# Antibody designs against a DUF3489 domain-containing protein

A proline, flanked by an alanine and an aspartate in a loop, was the most distinctive residue of the site on this target, a DUF3489 domain-containing protein from Alphaproteobacteria. The binder was an antibody Fv. All structures and binding effects described here were computed, and none was measured.

Target: MSKSKPAAPKPAQPTPKVTKLDQLIALLKAPDGATMEEMVAATGWQAHSIRGAMAGALRKKGLAATSAKTDHVRRWRLTEAGGAQ

Starting design: VH: DVQLQESGPSLVKPSQTLSLTCSVTGDSSRVRYASWIRKFPGNRLEYMGYVYNDGSTKYNPSLKSRISITRDTSKNQYYLDLNSVTTEDTATYYCANISRKYWGQGTLVTVSA VL: DIVLTQSPATLSVTPGNSVSLSCRASQSVYSFVHWYQQKSHESPRLLIKYEELLLSGIPSRFRGRGRGTRFRLSINSVETEDFGMYFCQQQYGGIYTFGGGTKLEIK

Predicted complex (target, then binder):
């Protein structure tokens, strides 16, 4: 007599929500990066919160944003922060 | 201002490589990457990929075995190579930049025996 | 791939009337949707970035709304210059994808 155990499926778990920080990261990965106005529109955060995230929360994830100014418009773009251990 | 212009052959035979150039003029210092987009007969748009000035690329997975996007920053040019074309690759090809605010005029490429 | 479905395929309107064009994503793209206009024999023209940001020089009669999987482009009081194709495009995940377009034509 062959034996097999039916595996009762667990109820489906909800998929994890993408945080506002994750959305900011996705926006900064775009090849031309983002202006502050674009980051505010995408996240719904105020500019000071976005600056705080770039100064702190990104670094905690091992990421960094750099910026360049062209024609008085500053754009931020994600760089791969070094893997310094 | 920045201007983009596509150039290359308008007719390519099946199995050949389609090669296009995107030339950037004007304030080219604002250009950090180029995207290639094509429009099929019937108005369907397809994002093909991009190359950043540091050489990094991202390609549409449906094209990954056939596509190469490169650049020469000293010439302010970006290049599209699409290998092993078929009639399904007949389209108008565009290069675009700066959140796709700037687009070239487009170039129609017909793939026909 | 994230599929964008635009409806209707064709929308006929008399100038002066208002219209709304739909774009539906197969999964959430949050606010990462852009809208383009393309007239015959022209290159695409970017109208709106990131769901609601109107580009400089685009008339204020254009307005974007939506989030997640459902997005709309509204045109209040359509002008004759507005006829043409409209495309949505997502820039959230994977390779970027476009909707199939809505043709706005004179009634």
């Amino acid at each position: 007599m062959s034996k097999s155990k039916p595996a009762a499926p667990k109820p489906a778990q909800p998929t994890p929500k993408v945080t506002k920080l994750d959305q900011l990261i996705a926006l900064l990965k775009a090849p031309d990066g983002a202006t502050m106005e674009e980051m505010v529109a995408a996240t719904g955060w105020q500019a000071h919160s976005i600056r705080g995230a770039m100064a702190g929360a990104l670094r905690k994830k091992g990421l960094a944003a750099t910026s360049a100014k062209t024609d008085h418009v500053r754009r931020w773009r994600l760089t791969e922060a070094g893997g310094a251990q | 201002d920045v201007q983009l212009q596509e150039s290359g052959p308008s007719l390519v035979k099946p199995s050949q490589t389609l090669s296009l150039t995107c030339s950037v003029t004007g304030d080219s210092s604002r250009v950090r990457y180029a995207s290639w987009i094509r429009k099929f007969p019937g108005n369907r748009l397809e994002y093909m990929g991009y190359v950043y000035n540091d050489g990094s690329t991202k390609y549409n997975p449906s094209l990954k075995s056939r596509i190469s996007i490169t650049r020469d920053t000293s010439k302010n040019q970006y290049y599209l190579d699409l290998n092993s074309v078929t009639t399904e690759d007949t389209a108008t090809y565009y290069c675009a930049n700066i959140s796709r605010k700037y687009w070239g005029q487009g170039t129609l490429v017909t793939v026909s025996a | 791939d994230i599929v964008l479905t635009q409806s209707p395929a064709t929308l006929s309107v008399t100038p002066g009337n208002s219209v709304s064009l739909s774009c539906r994503a197969s999964q959430s793209v949050y606010s990462f949707v852009h809208w383009y206009q393309q007239k015959s024999h022209e290159s695409p023209r970017l109208l709106i970035k990131y769901e609601e940001l109107l580009l400089s020089g685009i008339p204020s009669r254009f307005r974007g709304r939506g989030r997640g999987t459902r997005f709309r482009l509204s045109i209040n009081s359509v002008e004759t210059e507005d006829f043409g194709m409209y495309f949505c495009q997502q820039q959230y995940g994977g390779i970027y994808t476009f909707g199939g377009g809505t043709k706005l034509e004179i009634k």

Numbering is sequential along each chain. Binder residues are marked heavy or light, and all others belong to the target. Each design made one change to the parent, the best design up to that point.

At the start, the heavy chain met the loop residues Pro31, Asp32 and Asp71, along with Arg77 on a strand. The light chain covered Val18 in a loop and a helical face comprising Gln23, Ala26, Leu27, Glu37, Glu38, Ala41 and Ala42.

## 1. Light p.Phe32Glu

With light p.Phe32Glu in CDR-L1, predicted affinity fell sharply. The parent's phenylalanine lay against Gln23, Ala26, Leu27 and Ala42, a largely nonpolar patch. The variant could not be placed on the target with confidence, so its contacts were unknown. Glutamate probably lost the ring's packing while bringing a charge that would be costly to bury. The parent was kept.

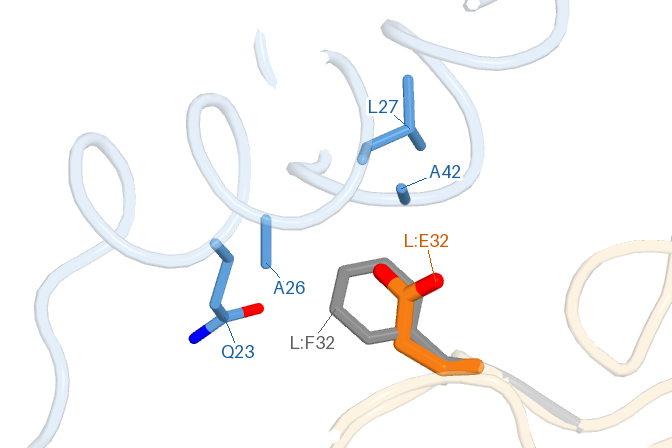
Light p.Phe32Glu is laid onto the parent's pose near Gln23, Ala26, Leu27 and Ala42, with the old side chain gray, the new one orange and target residues blue. These views use one predicted model apiece and draw its polar contacts as dashes; the text counts only contacts that most of the models share.

## 2. Light p.Tyr96Leu

Adding light p.Tyr96Leu in CDR-L3 was predicted to weaken binding. The tyrosine only grazed Ala30 and Pro31, and leucine made no lasting contact. Light Phe32 and light Tyr92 also both lost their packing against Ala26, which suggested that the tyrosine helped position neighboring rings. The change was dropped.

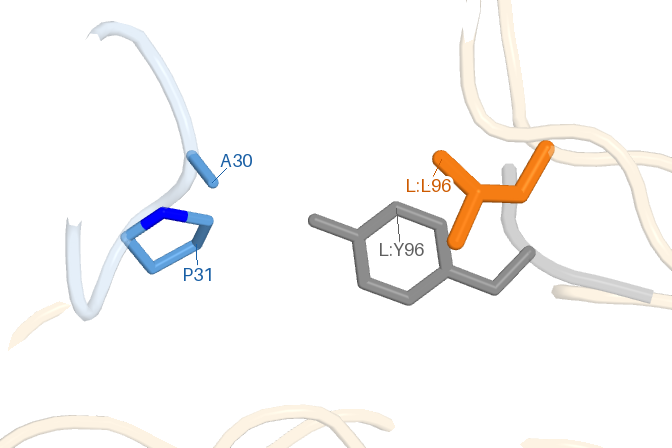
Light p.Tyr96Leu is shown with Ala30 and Pro31.

## 3. Heavy p.Asp27Ser

Heavy p.Asp27Ser in CDR-H1 was expected to leave affinity essentially intact. Neither side chain held a consistent contact with the target. Removing a negative charge in the vicinity of Asp71 might have eased repulsion, but no benefit emerged, and the aspartate stayed.

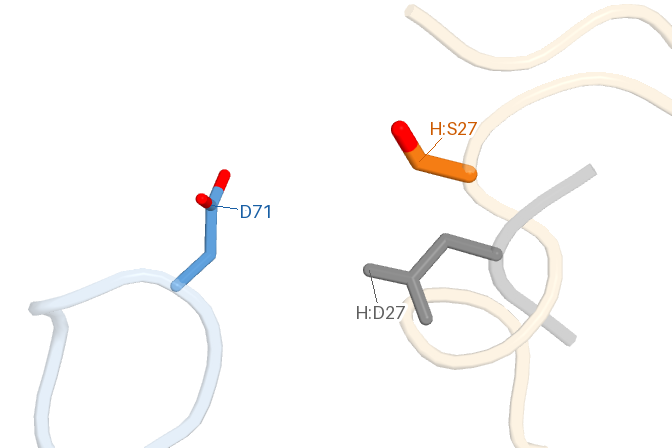
Heavy p.Asp27Ser is shown with Asp71.

## 4. Light p.Gln91Glu

Light p.Gln91Glu in CDR-L3 was classed as affinity-reducing in the prediction. Glutamine and glutamate both just brushed Ala30, while heavy Ser99 gained a hydrogen bond to Arg75. These contacts did not explain the decline. Because the side chains are similar in shape, one possible cause was the cost of stripping water from a carboxylate with no positive partner on the target. The glutamine was retained.

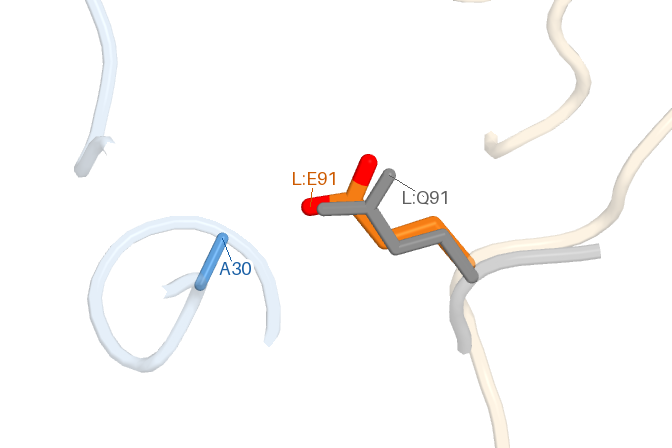
Light p.Gln91Glu is shown with Ala30.

## 5. Heavy p.Ile98Lys

The heavy p.Ile98Lys variant, altered in CDR-H3, showed reduced binding in the model. Isoleucine had made only marginal contact with Asp32, whereas lysine formed a salt bridge with Asp71. The new pairing alone could not account for the result. Exposed salt bridges often contribute little, and the branched isoleucine may have supported the loop's shape. The parent stood.

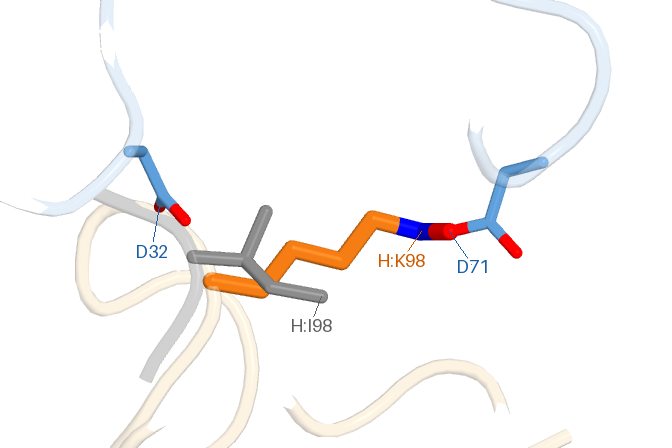
Heavy p.Ile98Lys is shown with Asp32 and Asp71.

## 6. Light p.Phe32Arg

Where light p.Phe32Arg was made, computed affinity dropped steeply. The ring's contacts with Gln23, Ala26, Leu27 and Ala42 gave way to a model with no reliable binding position. Arginine has a flat end group, but it is charged and sits on a long, flexible chain. The patch appeared to accept neither sign of charge in place of the ring, and the change was discarded.

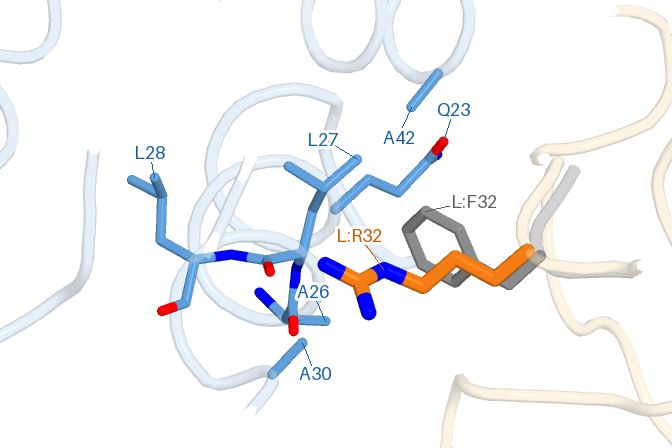
Light p.Phe32Arg is laid onto the parent's pose near Gln23, Ala26, Leu27, Leu28, Ala30 and Ala42.

## 7. Light p.Tyr92Phe

Introducing light p.Tyr92Phe in CDR-L3 made little difference to predicted binding. Tyrosine rested against Ala26, and phenylalanine rested against Val18 instead. The hydroxyl thus seemed dispensable, with one nonpolar contact traded for another of similar value. The parent remained unchanged.

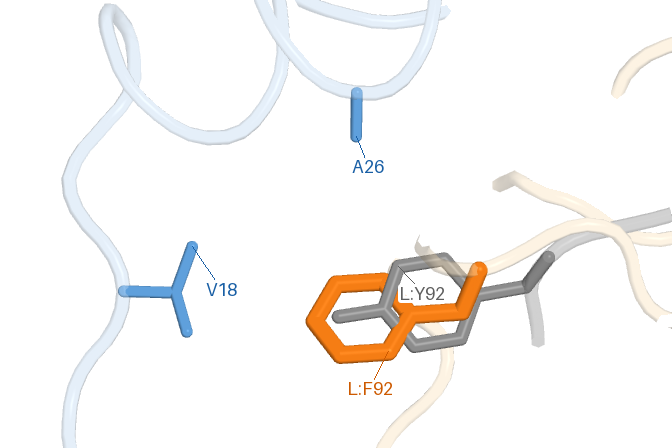
Light p.Tyr92Phe is shown with Val18 and Ala26.

## 8. Light p.Phe32Ile

Light p.Phe32Ile was expected to lower affinity greatly. Although isoleucine kept the position nonpolar, the complex again could not be modelled with confidence. Charge therefore could not be the whole explanation for the earlier losses here. The likelier common cause was removal of a broad, flat ring that spanned Gln23, Ala26, Leu27 and Ala42, which a shorter, branched side chain could hardly mimic. Light Phe32 stayed.

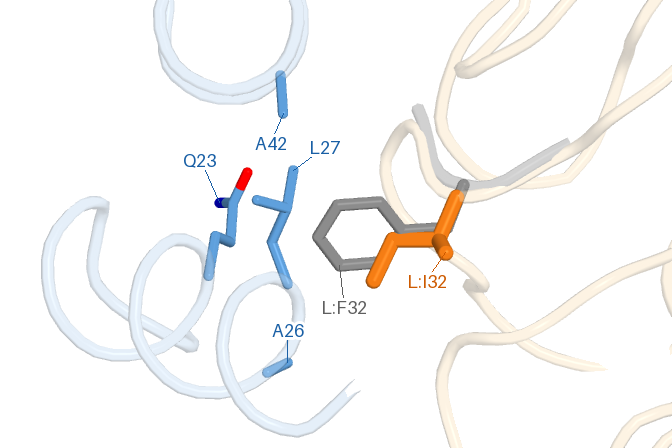
Light p.Phe32Ile is laid onto the parent's pose near Gln23, Ala26, Leu27 and Ala42.

## 9. Light p.Leu53Gln

The prediction for light p.Leu53Gln in CDR-L2 was affinity-reducing. Leucine sat against Glu37, Glu38 and Ala41, while glutamine only skimmed the latter two. Light Ser31 also lost its hydrogen bond to the Ala42 backbone. Despite its acidic residues, this helix seemed to reward nonpolar packing, presumably against the alanine and the carbon stems of the glutamates. The leucine was kept.

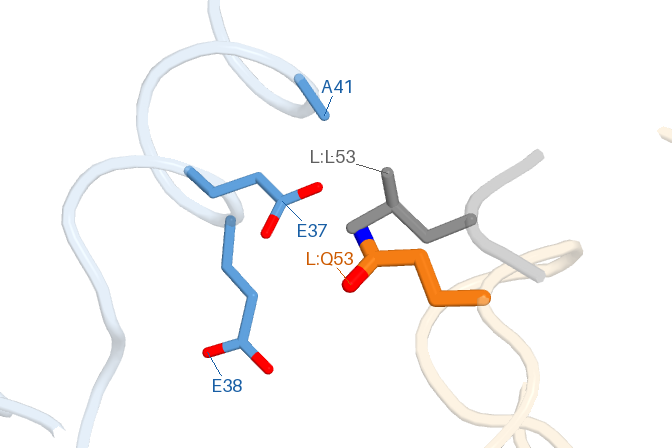
Light p.Leu53Gln is shown with Glu37, Glu38 and Ala41.

## 10. Light p.Ser31Arg

The light p.Ser31Arg variant, altered in CDR-L1, showed improved binding in the model. Serine had hydrogen-bonded to the backbone of Ala42. Arginine bonded to the backbone of Ala41 and also packed against Ala42, and light Tyr50 gained contact with Ala41. Backbone carbonyls at the end of a helix are good partners for a positive hydrogen-bond donor, which, together with the added packing, may explain the gain. This design became the parent.

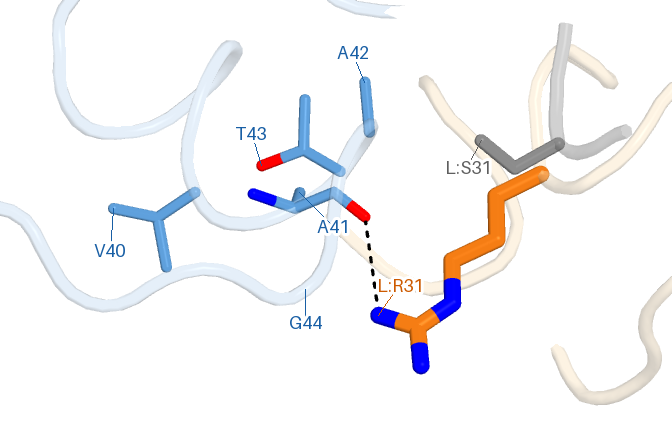
Light p.Ser31Arg is shown with Val40, Ala41, Ala42, Thr43 and Gly44.

## 11. Light p.Tyr92Trp

With light p.Tyr92Trp, predicted affinity climbed. In this parent the tyrosine made only a glancing contact with Val18, whereas tryptophan lay across Val18, Gln23 and Ala26. Since phenylalanine had brought no gain, the benefit probably came from the larger indole, which could reach the loop and the helix at once. The change was carried forward alongside light Arg31.

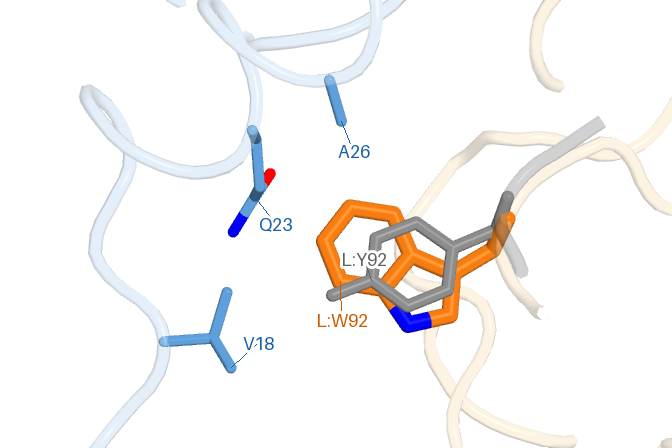
Light p.Tyr92Trp is shown with Val18, Gln23 and Ala26.

## 12. Light p.Tyr30Phe

Adding light p.Tyr30Phe in CDR-L1 left computed binding about the same. Both rings packed against Val18 and Gln23, suggesting that the hydroxyl contributed little. With nothing gained, the tyrosine remained.

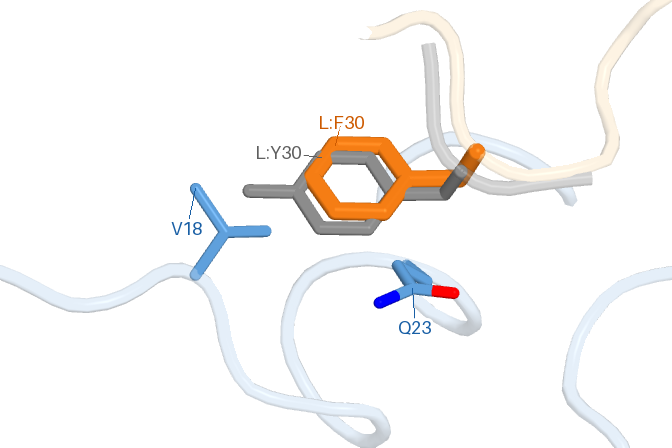
Light p.Tyr30Phe is shown with Val18 and Gln23.

## 13. Light p.Tyr30Ala

Light p.Tyr30Ala was expected to lower affinity. Alanine still met Gln23 but no longer reached Val18. New packing of heavy Ser99 against Asp32, and of light Phe32 against Ala26, evidently did not compensate. Taken with the phenylalanine result, this pointed to the ring's coverage of Val18 as the useful feature. The parent was retained.

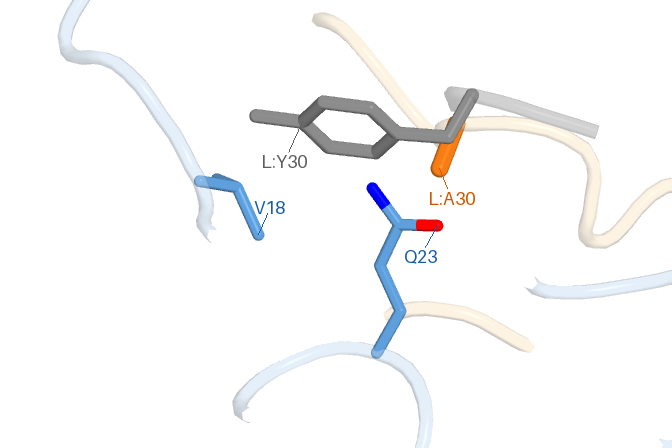
Light p.Tyr30Ala is shown with Val18 and Gln23.

## 14. Light p.Val29Ile

Light p.Val29Ile in CDR-L1 was classed as affinity-neutral in the prediction. Neither residue engaged the target consistently, and the loop apparently accommodated the extra carbon. The change was not adopted.

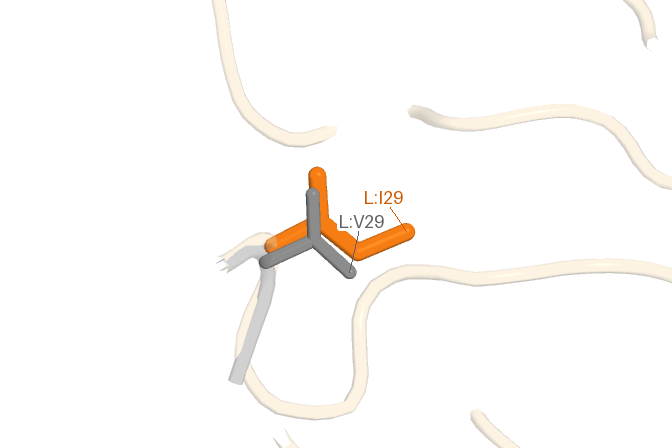
Light p.Val29Ile is shown with no target residue near enough to draw.

## 15. Heavy p.Ala34Ile

The heavy p.Ala34Ile variant, altered in CDR-H1, showed essentially unchanged binding in the model. The position had no stable target contact before or after, so the added bulk probably stayed within the antibody. The alanine was kept.

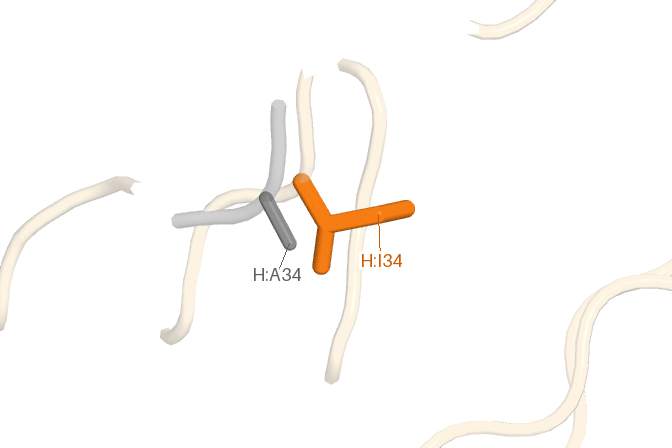
Heavy p.Ala34Ile is shown with no target residue within drawing range.

## 16. Light p.Tyr50Thr

Where light p.Tyr50Thr was made in CDR-L2, predicted affinity fell a long way. Tyrosine had covered Leu27, Glu38, Ala41 and Ala42, of which threonine reached only Ala42. Heavy Arg100 also lost its salt bridge with Asp32, although heavy Ser99 gained packing against Asp32 and light Tyr96 against Pro31. The small side chain probably left the helical face underfilled and let the binder shift. The parent was kept.

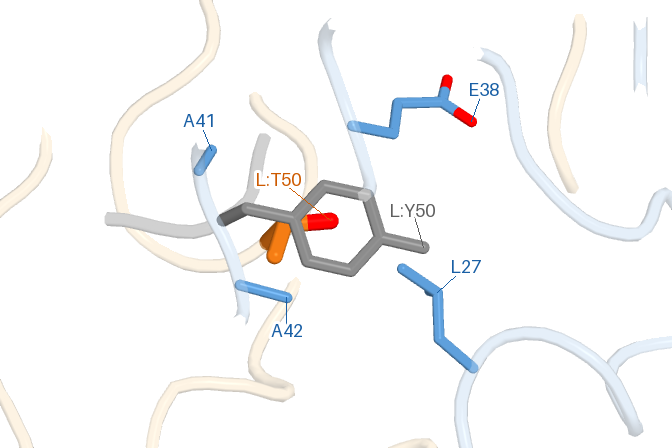
Light p.Tyr50Thr is shown with Leu27, Glu38, Ala41 and Ala42.

## The resulting design

Design 11, carrying light p.Ser31Arg and light p.Tyr92Trp, was the best overall. It was predicted to bind far better than the start, with a confidently modelled interface. In the final model, light Arg31 packed against Ala42 without the hydrogen bond to Ala41, leaving that bond less certain than the packing.

Final design: VH: DVQLQESGPSLVKPSQTLSLTCSVTGDSSRVRYASWIRKFPGNRLEYMGYVYNDGSTKYNPSLKSRISITRDTSKNQYYLDLNSVTTEDTATYYCANISRKYWGQGTLVTVSA VL: DIVLTQSPATLSVTPGNSVSLSCRASQSVYRFVHWYQQKSHESPRLLIKYEELLLSGIPSRFRGRGRGTRFRLSINSVETEDFGMYFCQQQWGGIYTFGGGTKLEIK

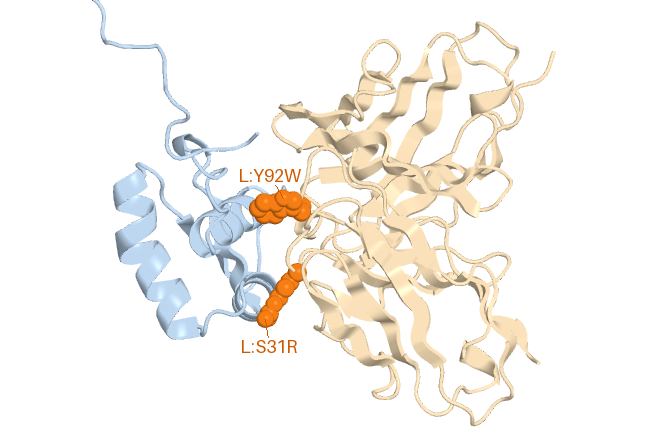
The whole final complex is shown with the target pale blue, the binder pale orange and the side chains that differ from the start as orange spheres.

## What the predictions favored

Above all, the predictions favored aromatic rings on the helical face. Light Phe32 covered Gln23, Leu27 and Ala42, and light Tyr50 covered Leu27, Glu38, Ala41 and Ala42. Toward Val18, tryptophan did best at light position 92, and either tyrosine or phenylalanine served at light position 30. Near Ala41 and Ala42, nonpolar light Leu53 and long, basic light Arg31 were preferred.

Heavy Tyr33, Tyr50 and Tyr52 surrounded Pro31, and heavy Ser99 hydrogen-bonded to Asp32. Salt bridges joined heavy Arg30 to Asp71, heavy Arg100 to Asp32 and light Lys49 to Glu38. None of these binder positions was varied, so their individual value remained untested.

The changes to avoid were non-aromatic replacements at light positions 30, 32, 50 and 96, glutamine at light position 53, and new charges at light position 91 or heavy position 98. Changes without steady target contact offered no predicted gain, and broader packing appeared more valuable than an extra salt bridge.